The problem at this site is to cover exposed hydrocarbon while satisfying the polar groups around it. The target, a bacterial protein containing a response regulatory domain, presents leucine, valine and methionine side chains on a helical surface, bordered by acidic residues and by a loop that carries an arginine. The binder is a nanobody. All structures and binding outcomes described here are computed predictions, not experimental measurements.

The target sequence: MSRILVVEDNEGNLELIRVVLEMAGYEVIGASSADVGLLAARKAHPDLILMDMHLPGMDGYEATRIIKGDKELKHIPVIAVTAVTDRTDEERVRACGCEGFIAKPVDTRSLAAQIAEFLKLGGVEPS

The starting nanobody: DVQLVESGGGLVQPGGSLRLSCAASESIPDPFLDAWYRQGPGEQRELVAVILEGGRERYADSVKGRFTISRDNAKNMVYLLMSNLRPEDTAVYYCNRDNLEPWGQGTQVTVSS

Modelled complex:
């Protein structure tokens, strides 16, 4: 059973994502800020992180750079959740180390399949 | 062009009950996820309740035990039964399907002493 960390400051958005992924058989850990998300990543060792890129305080780009600079976390695929609208936004997402992105608004019918694809393509072996 | 129309809101005393209704303009086969949201003045829209295919329900912590979502596929309706209402439940309530556009106009619920 794959474990997904979801970092999202909007409670409604977080709960919608949680419901959809739990229905698909994933374990979901929610974090309402990047700081809480980083702590949760260290404790729970998720198989994938969904990162809202527009968070108050530390944003998702900075949080991703921290993850990718950490020897114990860098193997975890980080998927950006954002309203990416042009080539510049996509370049920022990839430059910070994200393995992909999911556009807002999140499509509830396709979300679980998107996660499954990223898990197939994803991550450096943890050892 | 599926339109969602919310109704059933109104002014109610604390502790009271209301049933909100959501009518879709067309029959939609195999609904995946229907939800109720609410938005207070100057606040972000928050998820209140969901009903999934297969009939499973989930609720925001703030409304658990007080609100019940249900669906009547024969009538193409989604409902939110609200009981033991509190002033903090005051908001415009919206229904939505699959987190997709369009959103309806919503129905106002006001809980005041």

Residues are numbered sequentially along each chain, not by an antibody convention. At the outset, the nanobody's CDR2 lies against the target's Val19 and Met23, while CDR1 and CDR3 reach the target's Leu16 and the loop around Arg109. Each step is compared with the baseline, the best design up to that point, and mutations are always in the nanobody.

Val50Tyr, in CDR2, ranks lower than the starting design. The valine rests against the target's Val19, a meeting of small aliphatic groups. With tyrosine the model cannot place the nanobody reliably, so there are no new contacts to read, but the ring may be too bulky for the space. Val50 stays.

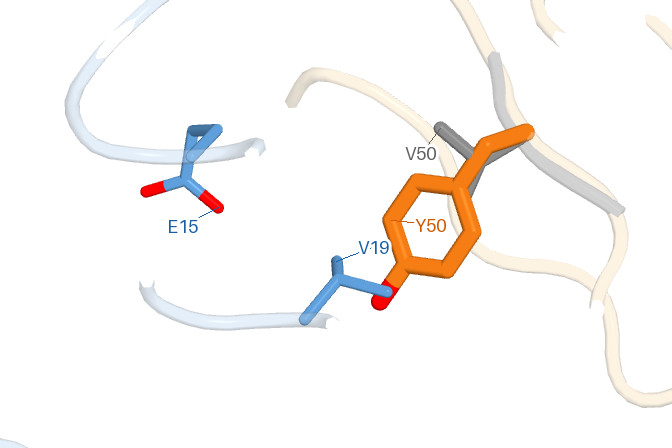
Val50Tyr laid onto the earlier design's pose, with the old side chain in gray, the new one in orange and the target's Glu15 and Val19 in blue. The close-ups each come from a single predicted structure, whose polar contacts are dashed; the discussion ignores those that don't recur across predictions.

Phe32Met, in CDR1, is disfavored by the calculation. The phenylalanine lies against Thr108 and Arg109 of the target loop, and the variant has no dependable pose. Methionine is still hydrophobic, but a flexible chain probably substitutes poorly for a flat ring beside an arginine.

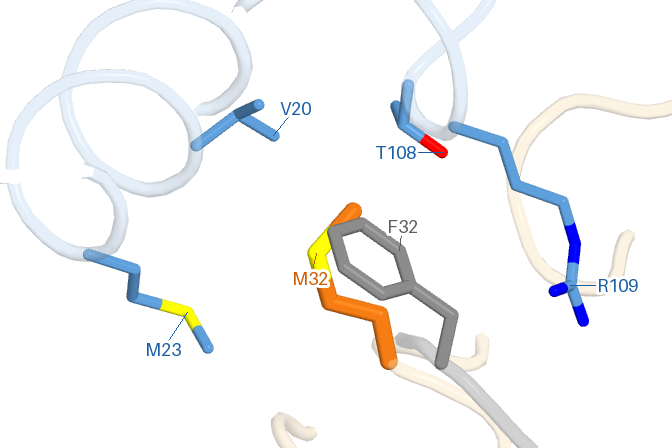
Phe32Met, with target residues Val20, Met23, Thr108 and Arg109.

With Leu33Gln, also in CDR1, predicted affinity is lower. The leucine touches the target's Leu16, whereas the glutamine variant's placement is uncertain. An amide has similar reach, but it presumably pays to shed its water against a side chain that offers no hydrogen bonds.

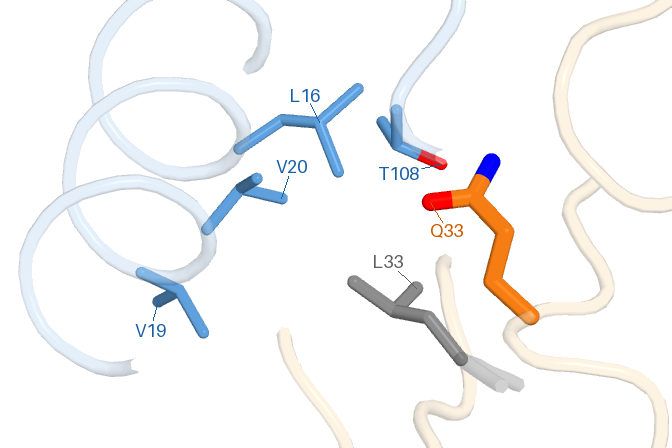
Leu33Gln, with target residues Leu16, Val19, Val20 and Thr108.

Leu52Phe, in CDR2, ranks far higher. Leucine reaches only the target's Met23, while phenylalanine spreads across Val19, Val20 and Met23. These residues form a continuous nonpolar patch on neighboring turns of the helix, and the broad ring seems to bury more of it. The design with Phe52 becomes the baseline.

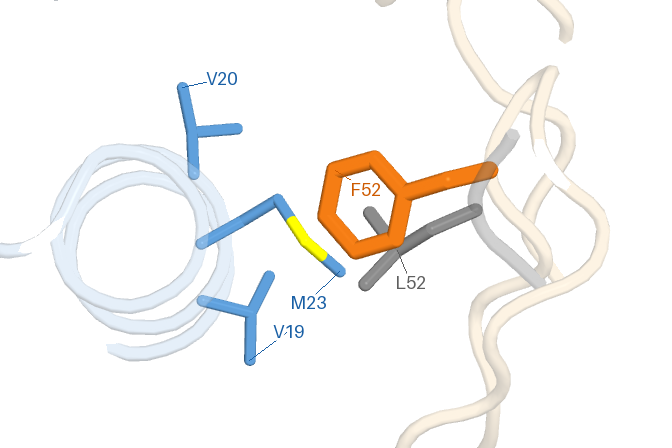
Leu52Phe, with target residues Val19, Val20 and Met23.

Phe52Gly is much less likely to bind, by the model. Removing the side chain takes away the ring that covers the target's Val19, Val20 and Met23, and no convincing complex emerges. Glycine may also loosen CDR2, but the lost hydrophobic cover is the simplest explanation.

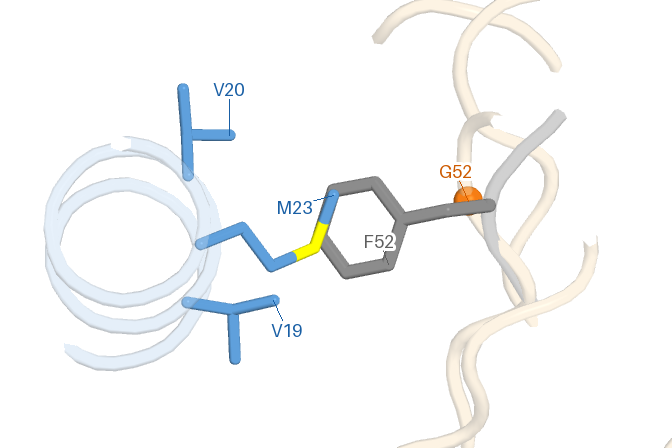
Phe52Gly, with target residues Val19, Val20 and Met23.

Asp98Ser, in CDR3, ranks far below the baseline. Here the aspartate forms a salt bridge with the target's Arg109, which a short, neutral serine cannot reproduce. Losing the charge could account for the result, although without a trustworthy pose an effect on the shape of CDR3 is just as possible.

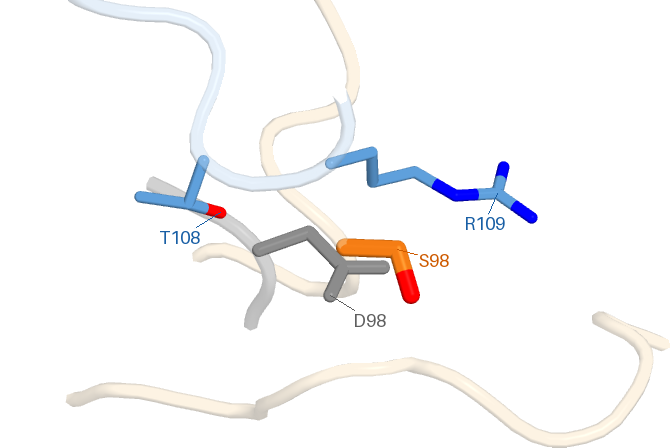
Asp98Ser, with target residues Thr108 and Arg109.

Phe32Glu is strongly disfavored by the calculation. An acid might seem a natural partner for the target's Arg109, yet exchanging the ring that lies along Thr108 and Arg109 for a carboxylate leaves the docking unresolved. Taken with the methionine result, this suggests that position 32 supplies a flat surface that opposite charge cannot replace.

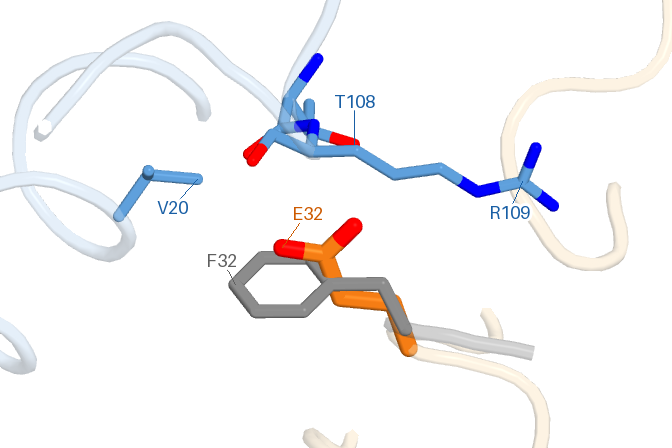
Phe32Glu, with target residues Val20, Thr108 and Arg109.

Arg56Lys, in CDR2, gives a higher predicted affinity. Both side chains lean on the target's Met23, and both are positively charged. Lysine's slimmer tip may fit more easily, but the contacts themselves do not explain the gain. Lys56 joins Phe52 in the baseline.

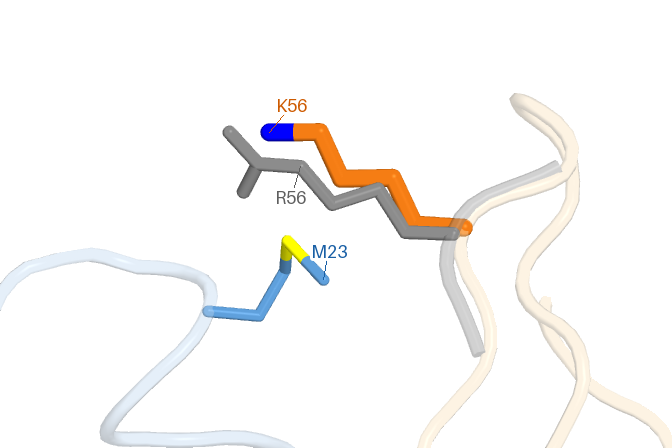
Arg56Lys, with the target's Met23.

Phe52Leu, which restores the original residue, ranks much lower. Leucine keeps the target's Val19 and Met23 but gives up Val20, and the interface changes elsewhere too. The nanobody's Gln44 and Arg45 lose hydrogen bonds to the target backbone at Glu11 and Gly12, respectively, and its Glu53 loses a salt bridge to Arg109. In exchange, its Phe32 touches Met23 and its Arg58 pairs with the target's Glu22, which does not make up the difference. The ring at 52 may therefore help set the seating of the whole nanobody.

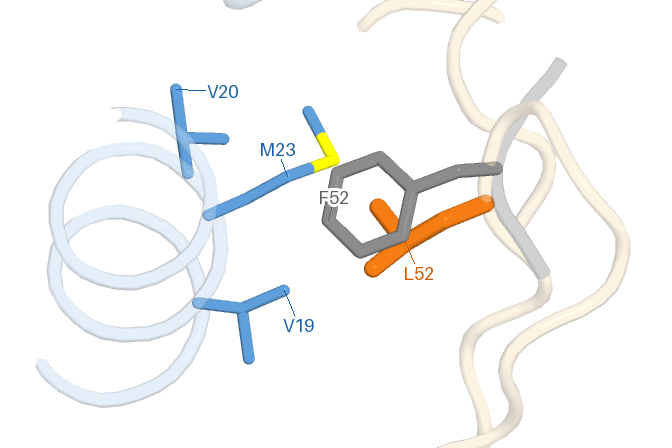
Phe52Leu, with target residues Val19, Val20 and Met23.

For Leu33Val, predicted affinity is far lower. In this baseline the leucine spans the target's Leu16 and Thr108, linking helix and loop, while the shorter valine retains only Thr108. The salt bridge from the nanobody's Arg58 to the target's Glu22 appears again without rescuing the design. Since glutamine also ranks lower here, the position seems to need both length and nonpolar character.

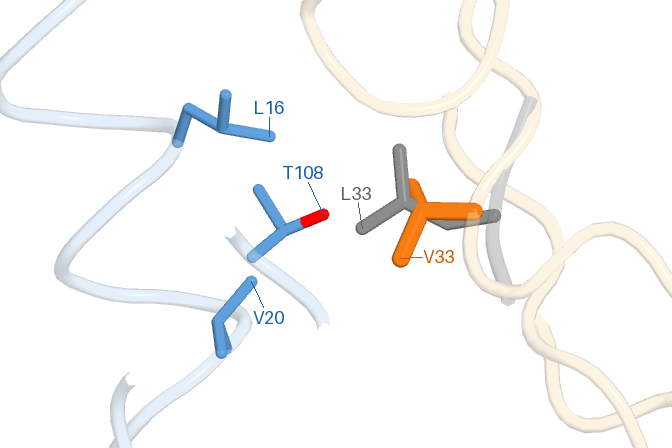
Leu33Val, with target residues Leu16, Val20 and Thr108.

Phe32Tyr is favored by the calculation. The ring keeps its contacts with the target's Thr108 and Arg109 and now also reaches Val20. No hydrogen bond is evident for the hydroxyl, so the benefit plausibly comes from extending an aromatic side chain toward the helix. Tyr32 is carried forward with Phe52 and Lys56.

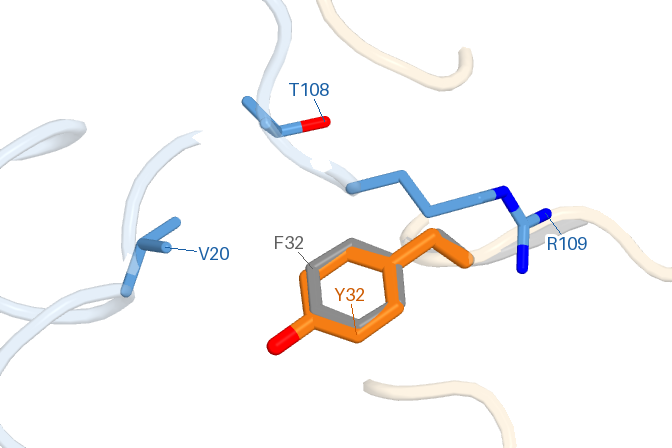
Phe32Tyr, with target residues Val20, Thr108 and Arg109.

Phe52Leu, now tested alongside Tyr32, again ranks far lower. With the ring gone from the target's Val19, Val20 and Met23, the model this time settles on no reliable arrangement. Tyrosine's contact with Val20 apparently cannot stand in for the cover that Phe52 provides.

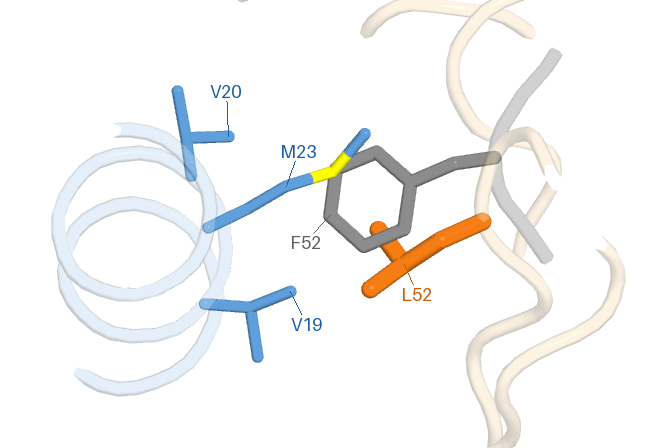
Phe52Leu in the Tyr32 background, with target residues Val19, Val20 and Met23.

Asn99Ser, in CDR3, makes binding much less likely, by the model. The asparagine sits against the target's Leu16 and hydrogen bonds to the backbone of Val106. Serine can form hydrogen bonds too, but is probably too short to do both jobs. The variant's pose is too uncertain to confirm this.

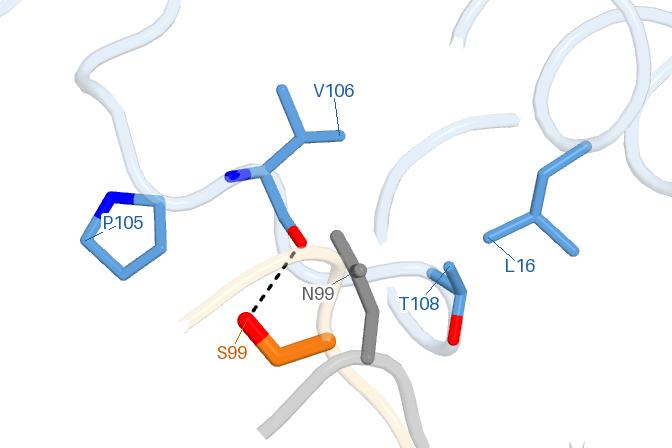
Asn99Ser, with target residues Leu16, Pro105, Val106 and Thr108.

Asp98Tyr brings a large drop in predicted affinity, and no well-defined complex. In the current baseline the aspartate only grazes the target's Thr108 and Arg109, so a lost salt bridge is not a sufficient explanation. Both a small and a large neutral replacement fare badly, which suggests that the aspartate matters for CDR3 conformation or for the general charge near Arg109. The contacts cannot distinguish these possibilities.

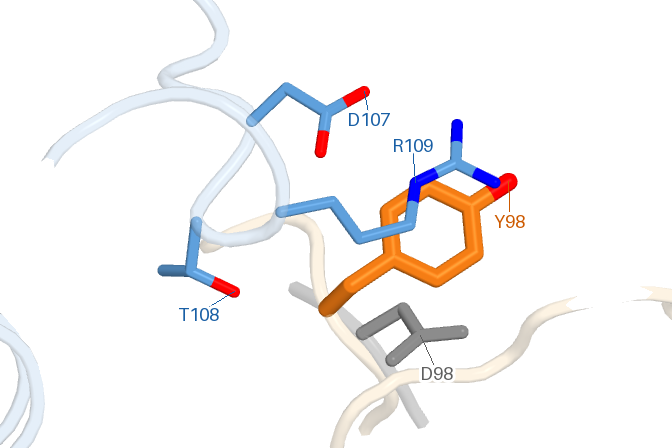
Asp98Tyr, with target residues Asp107, Thr108 and Arg109.

Tyr32Ile is heavily disfavored by the calculation. Tyrosine stretches from the target's Val20 to Thr108 and Arg109, whereas the isoleucine variant cannot be positioned with any assurance. A compact, branched side chain likely lacks the necessary reach and flatness, in keeping with the other nonaromatic residues tried here.

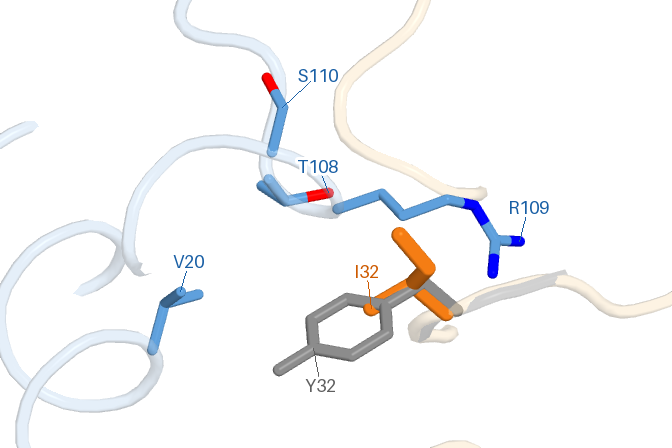
Tyr32Ile laid onto the earlier design's pose, with target residues Val20, Thr108, Arg109 and Ser110.

Asn99Trp ranks far lower than the baseline. The indole lies along the target's Pro105, Val106 and Asp107, but the Leu16 contact and the hydrogen bond to the Val106 backbone are gone. Elsewhere, the nanobody's Leu47 leaves the target's Val19, and its Glu53 parts from Arg109. As with serine, the likely problem is the loss of asparagine's particular fit, and here the added bulk also seems to disturb the wider interface.

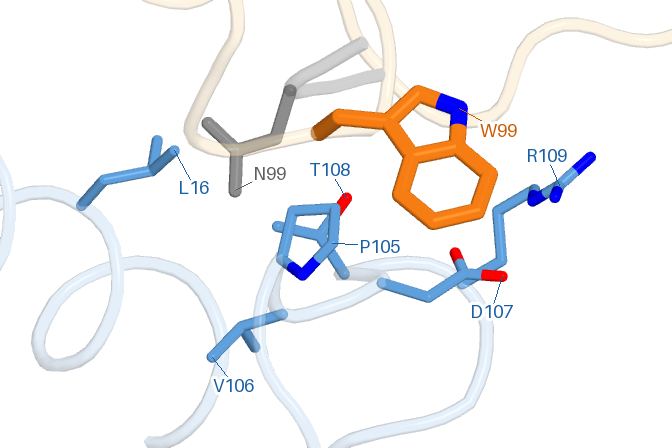
Asn99Trp, with target residues Leu16, Pro105, Val106, Asp107, Thr108 and Arg109.

The best design overall is Phe32Tyr/Leu52Phe/Arg56Lys, which ranks far higher than the start and has a confidently predicted interface.

Its sequence: DVQLVESGGGLVQPGGSLRLSCAASESIPDPYLDAWYRQGPGEQRELVAVIFEGGKERYADSVKGRFTISRDNAKNMVYLLMSNLRPEDTAVYYCNRDNLEPWGQGTQVTVSS

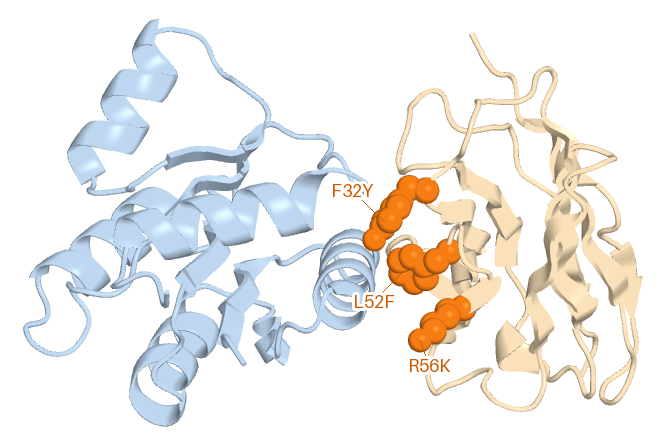
The whole final complex, with the target in pale blue, the nanobody in pale orange and the side chains that differ from the start as orange spheres.

For this target, the predictions favor a nanobody with aromatic side chains at positions 52 and 32: phenylalanine across the target's Val19, Val20 and Met23, and tyrosine running from Val20 to Thr108 and Arg109. They favor leucine at 33, long and nonpolar enough to reach the target's Leu16, and asparagine at 99, touching Leu16 while bonding to the Val106 backbone. Valine is preferred to tyrosine at 50, lysine to arginine at 56, and aspartate to either neutral residue tried at 98, though the reasons are less certain.

Around this core, the nanobody's Asp30 and Glu53 engage the target's Arg109 through a backbone hydrogen bond and a salt bridge, respectively. Its Tyr37, Gln44 and Arg45 meet the target between Asp9 and Gly12, and its Leu47 and Arg58 flank Val19. None of these positions is mutated, so their individual importance is untested. The calculations argue against shrinking the side chain at 52, giving up the ring at 32, shortening 33 or making it polar, and placing large aromatics at 50, 98 or 99. They also suggest that a new salt bridge to the target's Glu22 is a poor trade for lost cover over its hydrophobic helix face.